The target was the gamma-glutamylcyclotransferase from the Terrabacteria group.

Target sequence: MKCFVYCEWIDDHRLRQSMPEVRLLDRVVLPDHRLAFTSFVEDADATIRPGGCNLVYAQGNSVPGLLYELDAVQERVAETLSRVAEGRYTPRSYEVVDRAGITHQAVAYVLKHPLDASPAPDDYRLHMLAGARRHEFPEDYIRAIEAL

Starting minibinder: HKYSREEARKLFYKLMKKLVKDTGDDDLPVGLMLAYNLSKDYNPKVKIIEILKNYDKMSEEEKEELRKEYKKVLDEYIKENF

In silico complex, binder last:
Amino acid sequence: MKCFVYCEWIDDHRLRQSMPEVRLLDRVVLPDHRLAFTSFVEDADATIRPGGCNLVYAQGNSVPGLLYELDAVQERVAETLSRVAEGRYTPRSYEVVDRAGITHQAVAYVLKHPLDASPAPDDYRLHMLAGARRHEFPEDYIRAIEAL
Amino acid sequence: HKYSREEARKLFYKLMKKLVKDTGDDDLPVGLMLAYNLSKDYNPKVKIIEILKNYDKMSEEEKEELRKEYKKVLDEYIKENF
Repeated sequence: MKCFVYCEWIDDHRLRQSMPEVRLLDRVVLPDHRLAFTSFVEDADATIRPGGCNLVYAQGNSVPGLLYELDAVQERVAETLSRVAEGRYTPRSYEVVDRAGITHQAVAYVLKHPLDASPAPDDYRLHMLAGARRHEFPEDYIRAIEAL
Repeated sequence: HKYSREEARKLFYKLMKKLVKDTGDDDLPVGLMLAYNLSKDYNPKVKIIEILKNYDKMSEEEKEELRKEYKKVLDEYIKENF
């Protein structure tokens, strides 16, 4: 399964804690979408992370990210950590474009019931910034992550 | 050492593929994956490999104890990372 990661897992050091042998295919772009962070206000707890990223349709915008090839074990890890069974995230299919201009069908995990946008926690943004800089994402996108 | 690091990694992943196929919706494979990958030391990794090799021979009570133990690993990881 091809998986598009666009949020916290663009920090590949973090991703590789659970999937150390995961296969990075390329840096990719999702056209006509923007990144949003949203809170799980009703699920929020001092001991639980209160929110996550989502993909919102926005014509003319784009979301840089990473494309991975997942095997069956890695798919189970991604689904479990994304809390798909508990209804927090849901898999959706997207068309992403690699650096050679080739389109790939990929699954991304998106919030099933996103609330209003909210500021991302500092540690969340720091992880995203680490990944975005390591993979040389566009500078204007790096500035957008800093403003989350 | 019973395995080289590379032999241990290959064997671990082979056994994990079987467990994921056999357990369907069980969180146990993910808890074991996290415990294996977050360990920096050889001996804890080999212990997990031996658990996997003997899984099919375990009693239902032993399997339930494993599920509880590795569910704690999974829940702690999720709490700190997601």

All structures and changes in binding described here were computed, and none was measured.

## Mutant 1: L74F and K79Q

L74F with K79Q was predicted to make binding weaker. In the binder's fourth helix, Leu74 had rested against the target's Thr80, and the larger phenylalanine reached Leu81 as well. Lys79 had only grazed the target's Thr47, while glutamine found no lasting partner. These small shifts did not explain the decline, and the starting design remained the template.

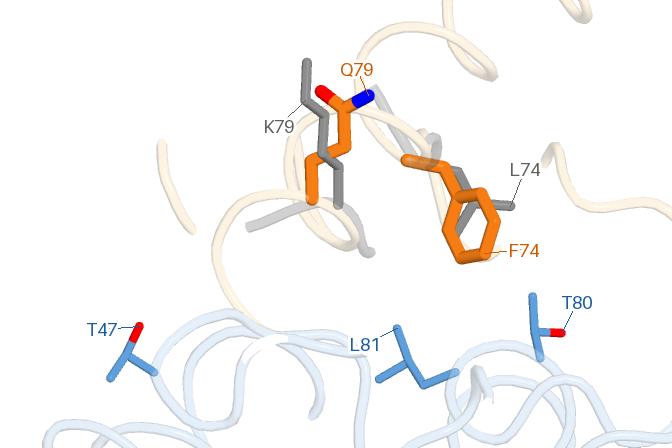
L74F and K79Q beside the target's Thr47, Thr80 and Leu81, with old side chains in gray, new ones in orange and target residues in blue. The close-ups each come from a single predicted structure, whose polar contacts are dashed; the discussion ignores those that don't recur across predictions.

## Mutant 2: G24I and K79T

The mutant carrying G24I and K79T showed a large loss of predicted affinity. Gly24, in the loop after the binder's first helix, had made a backbone hydrogen bond to the target's Arg76, whereas Lys79 was peripheral. The mutant could not be placed reliably on the target. Branched isoleucine may have strained a turn suited to glycine, although threonine, a poor helix former, could also have contributed.

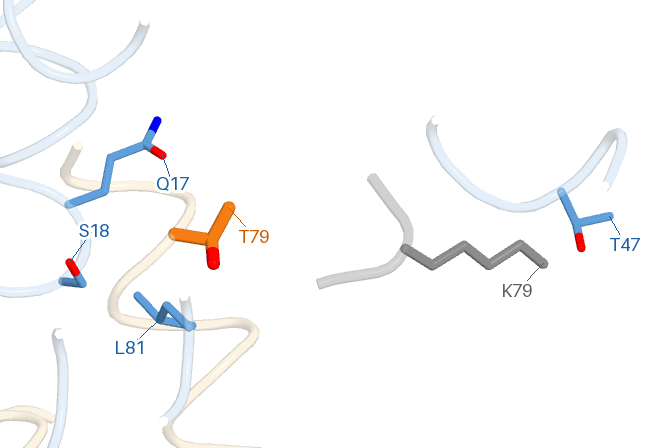
K79T laid onto the template's pose, near the target's Gln17, Ser18, Thr47 and Leu81.

## Mutant 3: K17Q

Following K17Q, predicted binding to the target was enhanced. Lys17, in the binder's first helix, had lain against the target's Val73, and glutamine did the same. The contacts therefore offered no explanation, though a neutral amide may have been easier than a charge to hold beside a nonpolar side chain. This mutant became the template.

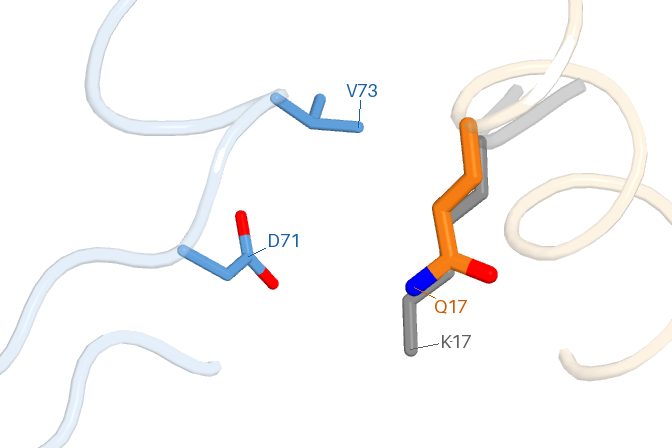
K17Q with the target's Asp71 and Val73.

## Mutant 4: M33Y

M33Y made binding stronger in the prediction. Met33, in the binder's second helix, had only brushed the target's Ser18, Val73 and Val77. Tyrosine settled firmly against both valines and against Met19. Its broad, rigid ring probably covered this hydrophobic patch more fully, enough to outweigh a lost hydrogen bond between the binder's Tyr77 and the target's Gln17. M33Y joined K17Q in the template.

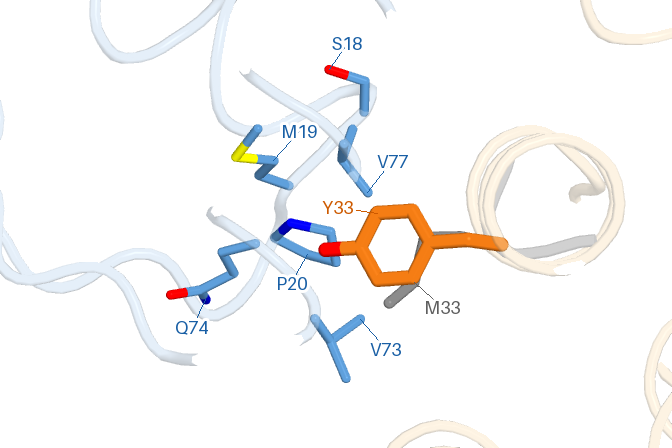
M33Y among the target's Ser18, Met19, Pro20, Val73, Gln74 and Val77.

## Mutant 5: N37D

The N37D mutant suffered a large loss of predicted affinity. Asn37, in the binder's second helix, had been hydrogen-bonded to the backbone of the target's Ser18 and had leaned on Pro20. With aspartate, no dependable model of the complex emerged. Aspartate has nearly the same shape as asparagine but is charged and cannot normally donate a hydrogen bond, which suggested that the amide itself mattered. The template kept Asn37.

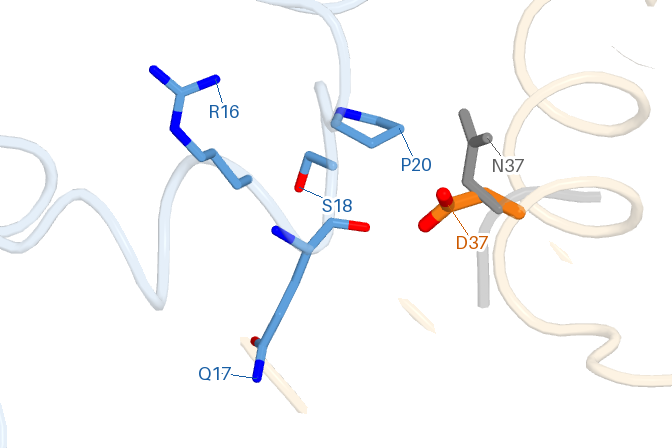
N37D near the target's Arg16, Gln17, Ser18 and Pro20.

## Mutant 6: V20L

After V20L, modelled binding was reduced. Val20, in the binder's first helix, had fitted against the target's Val73 and Arg76, with a backbone hydrogen bond to the arginine. Leucine touched both and added Ala72, and the binder's Leu38 gained contact with the target's Gln17, but the hydrogen bond disappeared. The longer side chain may have held the backbone away from Arg76, so valine stayed.

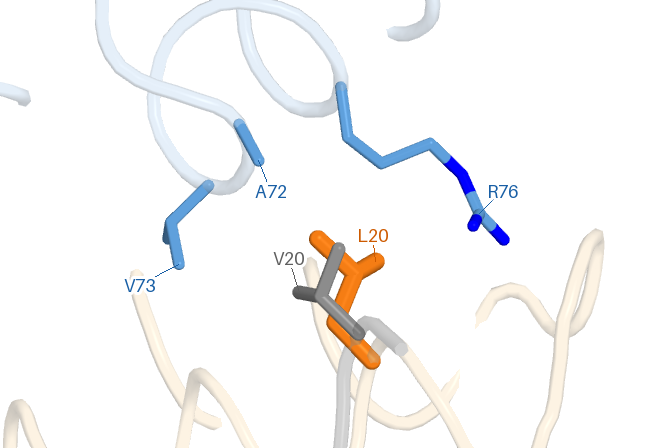
V20L against the target's Ala72, Val73 and Arg76.

## Mutant 7: L34G

L34G was predicted to make binding much weaker. In the template, Leu34 of the second helix made only light contact with the target's Ser18 and Leu81, yet the glycine mutant had no well-defined bound position. Glycine leaves a gap and destabilizes helices, so the leucine may have supported the binding surface more than its contacts implied. The mutation was dropped.

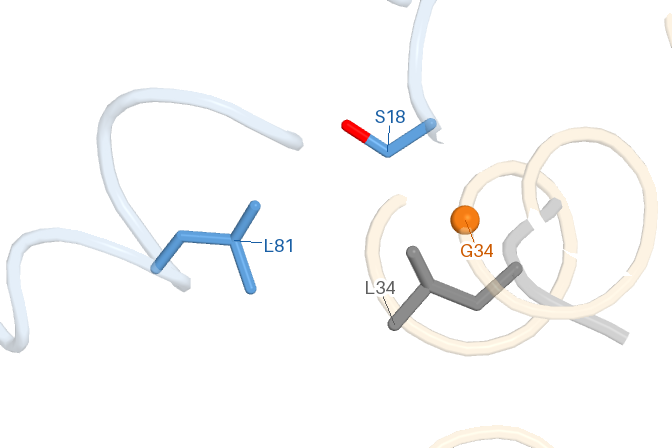
L34G laid onto the template's pose, beside the target's Ser18 and Leu81.

## Mutant 8: G24D and F82N

Combining G24D with F82N brought a steep loss of predicted affinity. In the template, the backbone of Gly24 bonded to the target's Arg76, and the terminal Phe82 lay against the target's Leu81. The mutant's placement was too uncertain for new contacts to be read. This second setback involving Gly24 hinted that the loop needed glycine, but again another mutation could have been responsible.

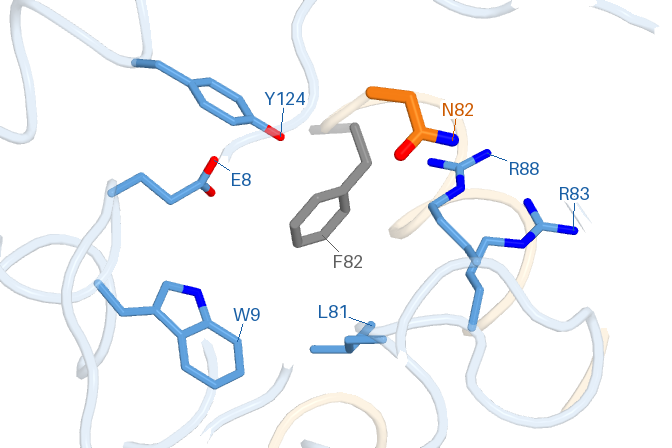
F82N laid onto the template's pose, near the target's Glu8, Trp9, Leu81, Arg83, Arg88 and Tyr124.

## Mutant 9: D26I and L38Y

Following D26I and L38Y, both in the binder's second helix, predicted binding was greatly reduced. Asp26 had skimmed the target's Arg76, and isoleucine skimmed Thr80 too. Leu38 had made slight contact with the target's Gln17, which tyrosine did not maintain. Elsewhere, the binder's Val20 reached Ala72 and its Asp25 formed a backbone hydrogen bond to Arg76, while its Tyr13 left Val73. Neither larger side chain found a snug site, but the contacts did not account for so large a fall.

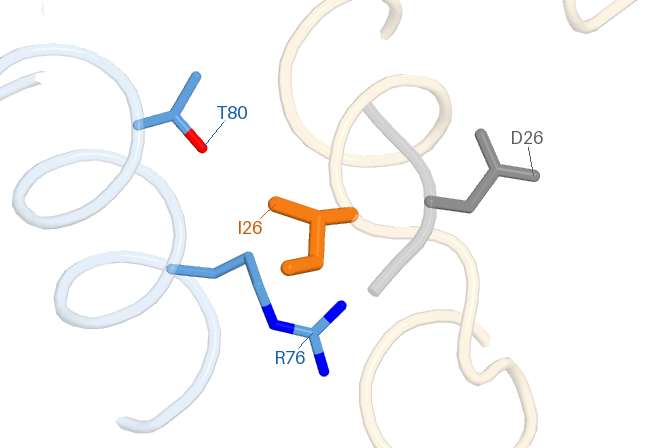
D26I beside the target's Arg76 and Thr80.

## Mutant 10: L34I

L34I made computed binding weaker. The binder's Leu34 had lightly touched the target's Ser18 and Leu81, and isoleucine reached only the serine. Because the two isomers are similarly hydrophobic, shape was the likelier cause. Together with the glycine mutant, this suggested that the position needed both leucine's reach and its comfort in a helix.

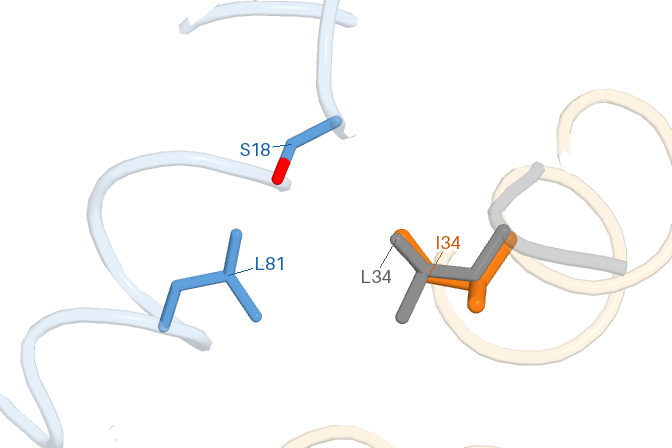
L34I with the target's Ser18 and Leu81.

## Mutant 11: V30I

The V30I mutant was about level with the template in predicted affinity. Valine and isoleucine, in the binder's second helix, both nestled against the target's Arg76, Val77 and Thr80. The binder's Asp26 also acquired a backbone hydrogen bond to Arg76, without evident benefit. The site apparently had room for an extra carbon but gained nothing from it, and Val30 was retained.

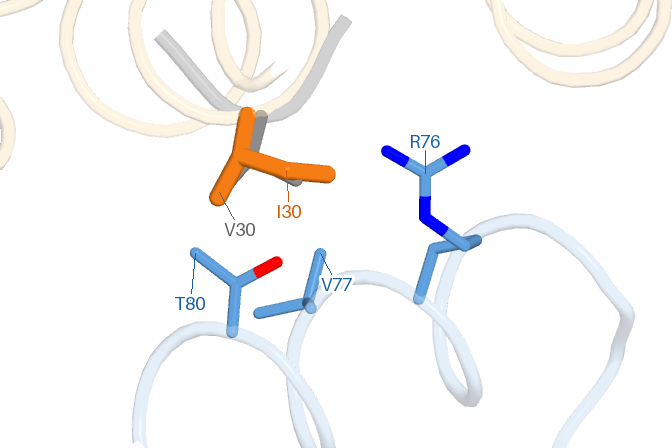
V30I against the target's Arg76, Val77 and Thr80.

## Mutant 12: D26E and N37Q

With D26E and N37Q, modelled binding was sharply reduced. Each mutation lengthened a side chain by one carbon while preserving its chemistry, yet no reliable complex resulted. The binder's Asp26 had been at the fringe of the target's Arg76, whereas Asn37 had engaged the Ser18 backbone and Pro20. Given the N37D result, a misplaced amide at position 37 was the stronger suspect, although the pair was never separated.

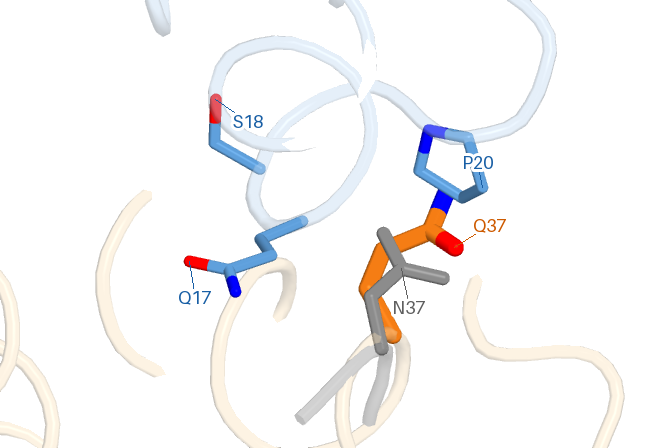
N37Q near the target's Gln17, Ser18 and Pro20.

## Mutant 13: Y13F and M16Q

Y13F with M16Q, both in the binder's first helix, was predicted to make binding far weaker. Tyr13 had been hydrogen-bonded to the target's Asp71 while resting against it and Val73. Phenylalanine, lacking the hydroxyl, kept only the nonbonded contact with Asp71. Gln16 still met Val73, as Met16 had, but with a more polar side chain. The binder's Val20 also stopped pressing on Arg76, though its Asp26 gained a backbone hydrogen bond there. Poorer nonpolar cover around Val73 may have contributed, and both mutations were set aside.

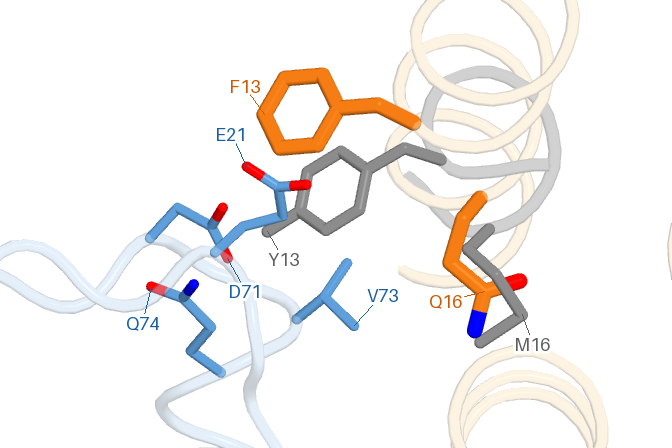
Y13F and M16Q near the target's Glu21, Asp71, Val73 and Gln74.

## Mutant 14: Y13K and F82Q

The mutant carrying Y13K and F82Q gained predicted affinity. The binder's Lys13 gave up the tyrosine's hydrogen bond and close contacts, sitting loosely by the target's Glu21 and Asp71. Gln82 left the target's Leu81 and just reached Arg88. The binder's Leu38 closed on the target's Gln17, while the binder's own Gln17 lost Val73.

These sparser contacts did not explain the gain, though a positive charge between acidic residues may have helped. Neither original aromatic ring was indispensable, which shifted suspicion for the earlier losses toward M16Q and G24D. Both new mutations entered the template.

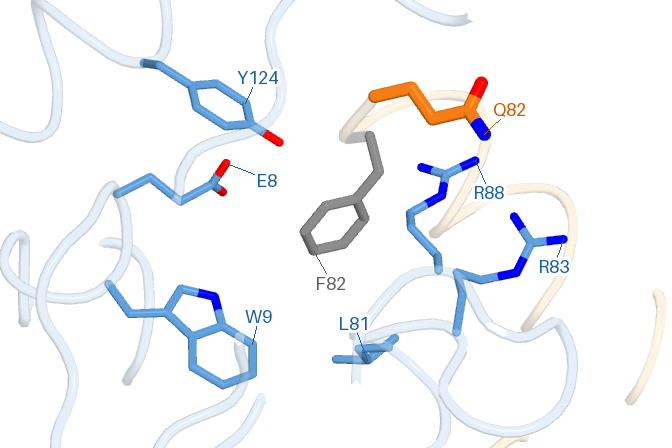
F82Q near the target's Glu8, Trp9, Leu81, Arg83, Arg88 and Tyr124.

## Mutant 15: D26P and P29F

Following D26P and P29F, predicted binding was enhanced. Early in the binder's second helix, Pro29 had scarcely reached the target's Arg76, whereas phenylalanine lay against both Arg76 and Val73. Pro26 only brushed Arg76 and Thr80, without the backbone hydrogen bond to Arg76 that Asp26 had made in this template. The binder's Asp27 gained a salt bridge to Arg83, and its Asn37 and Leu38 closed on Ser18. In exchange, Gly24 lost its bond to Arg76 and Leu74 left Thr80.

An aromatic ring suits both a valine and the flat face of an arginine, and proline is well tolerated at the start of a helix. Either could have helped, and both were carried forward.

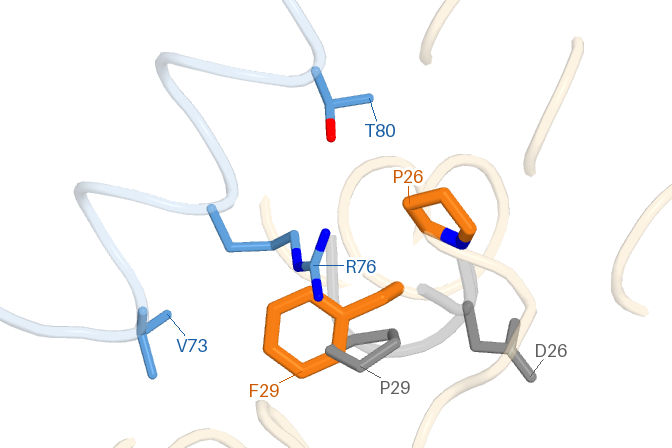
P29F and D26P with the target's Val73, Arg76 and Thr80.

## Mutant 16: K21E

K21E made essentially no difference to predicted binding. Neither lysine nor glutamate at this position in the binder's first helix held any persistent contact with the target, which probably explained why reversing the charge mattered so little. The template kept Lys21.

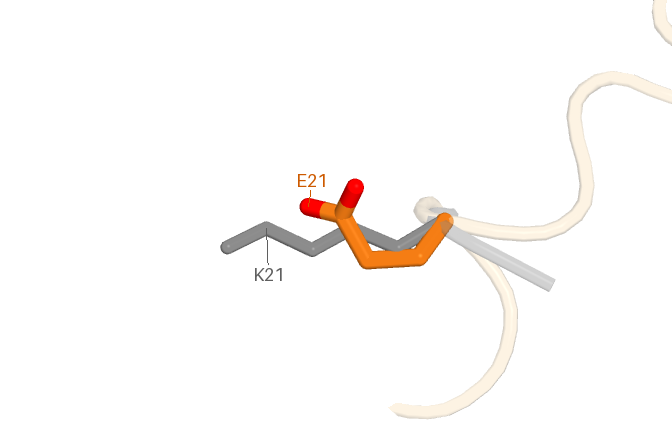
K21E, with no target residue close enough to be drawn.

## The resulting design

Mutant 15 was the best overall, carrying Y13K, K17Q, D26P, P29F, M33Y and F82Q. Its interface was modelled with confidence, and its predicted binding was far stronger than that of the starting design.

Final sequence: HKYSREEARKLFKKLMQKLVKDTGDPDLFVGLYLAYNLSKDYNPKVKIIEILKNYDKMSEEEKEELRKEYKKVLDEYIKENQ

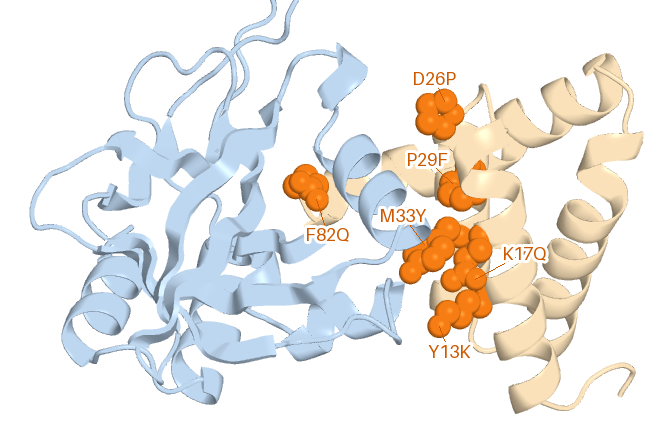
The final complex, with the target in pale blue, the binder in pale orange and side chains that differ from the start as orange spheres.

## What the predictions favored

The predictions favored close, largely nonpolar cover of the target helix bearing Val73, Arg76, Val77, Thr80 and Leu81. The binder supplied it through Met16, Val20, Phe29, Val30 and Tyr33, with neutral Gln17 beside Val73 and Ile78 against Leu81 and Arg83. The clearest lessons, from single mutations, were tyrosine over methionine at 33, glutamine over lysine at 17 and valine over leucine at 20. Position 30 accepted valine or isoleucine, while Phe29 and Pro26 were supported only as a pair.

Around the target's Ser18, the models preferred asparagine at binder position 37 to bond to the backbone, and leucine at 34. Leu38 and Tyr77 also lay against Ser18, the tyrosine forming a hydrogen bond. Further polar links joined the binder's Lys13 to the target's Glu21, Asp27 to Arg83 and Asn81 to Arg14, though none was tested alone.

The predictions argued against aspartate at 37 and glycine or isoleucine at 34. Less certainly, because they came in pairs, they discouraged replacing Gly24, lengthening Asn37, making position 16 polar and enlarging Leu38 or Leu74. Added bulk appeared to pay where it covered an exposed nonpolar patch, but touching more of the target was not in itself enough to improve predicted binding.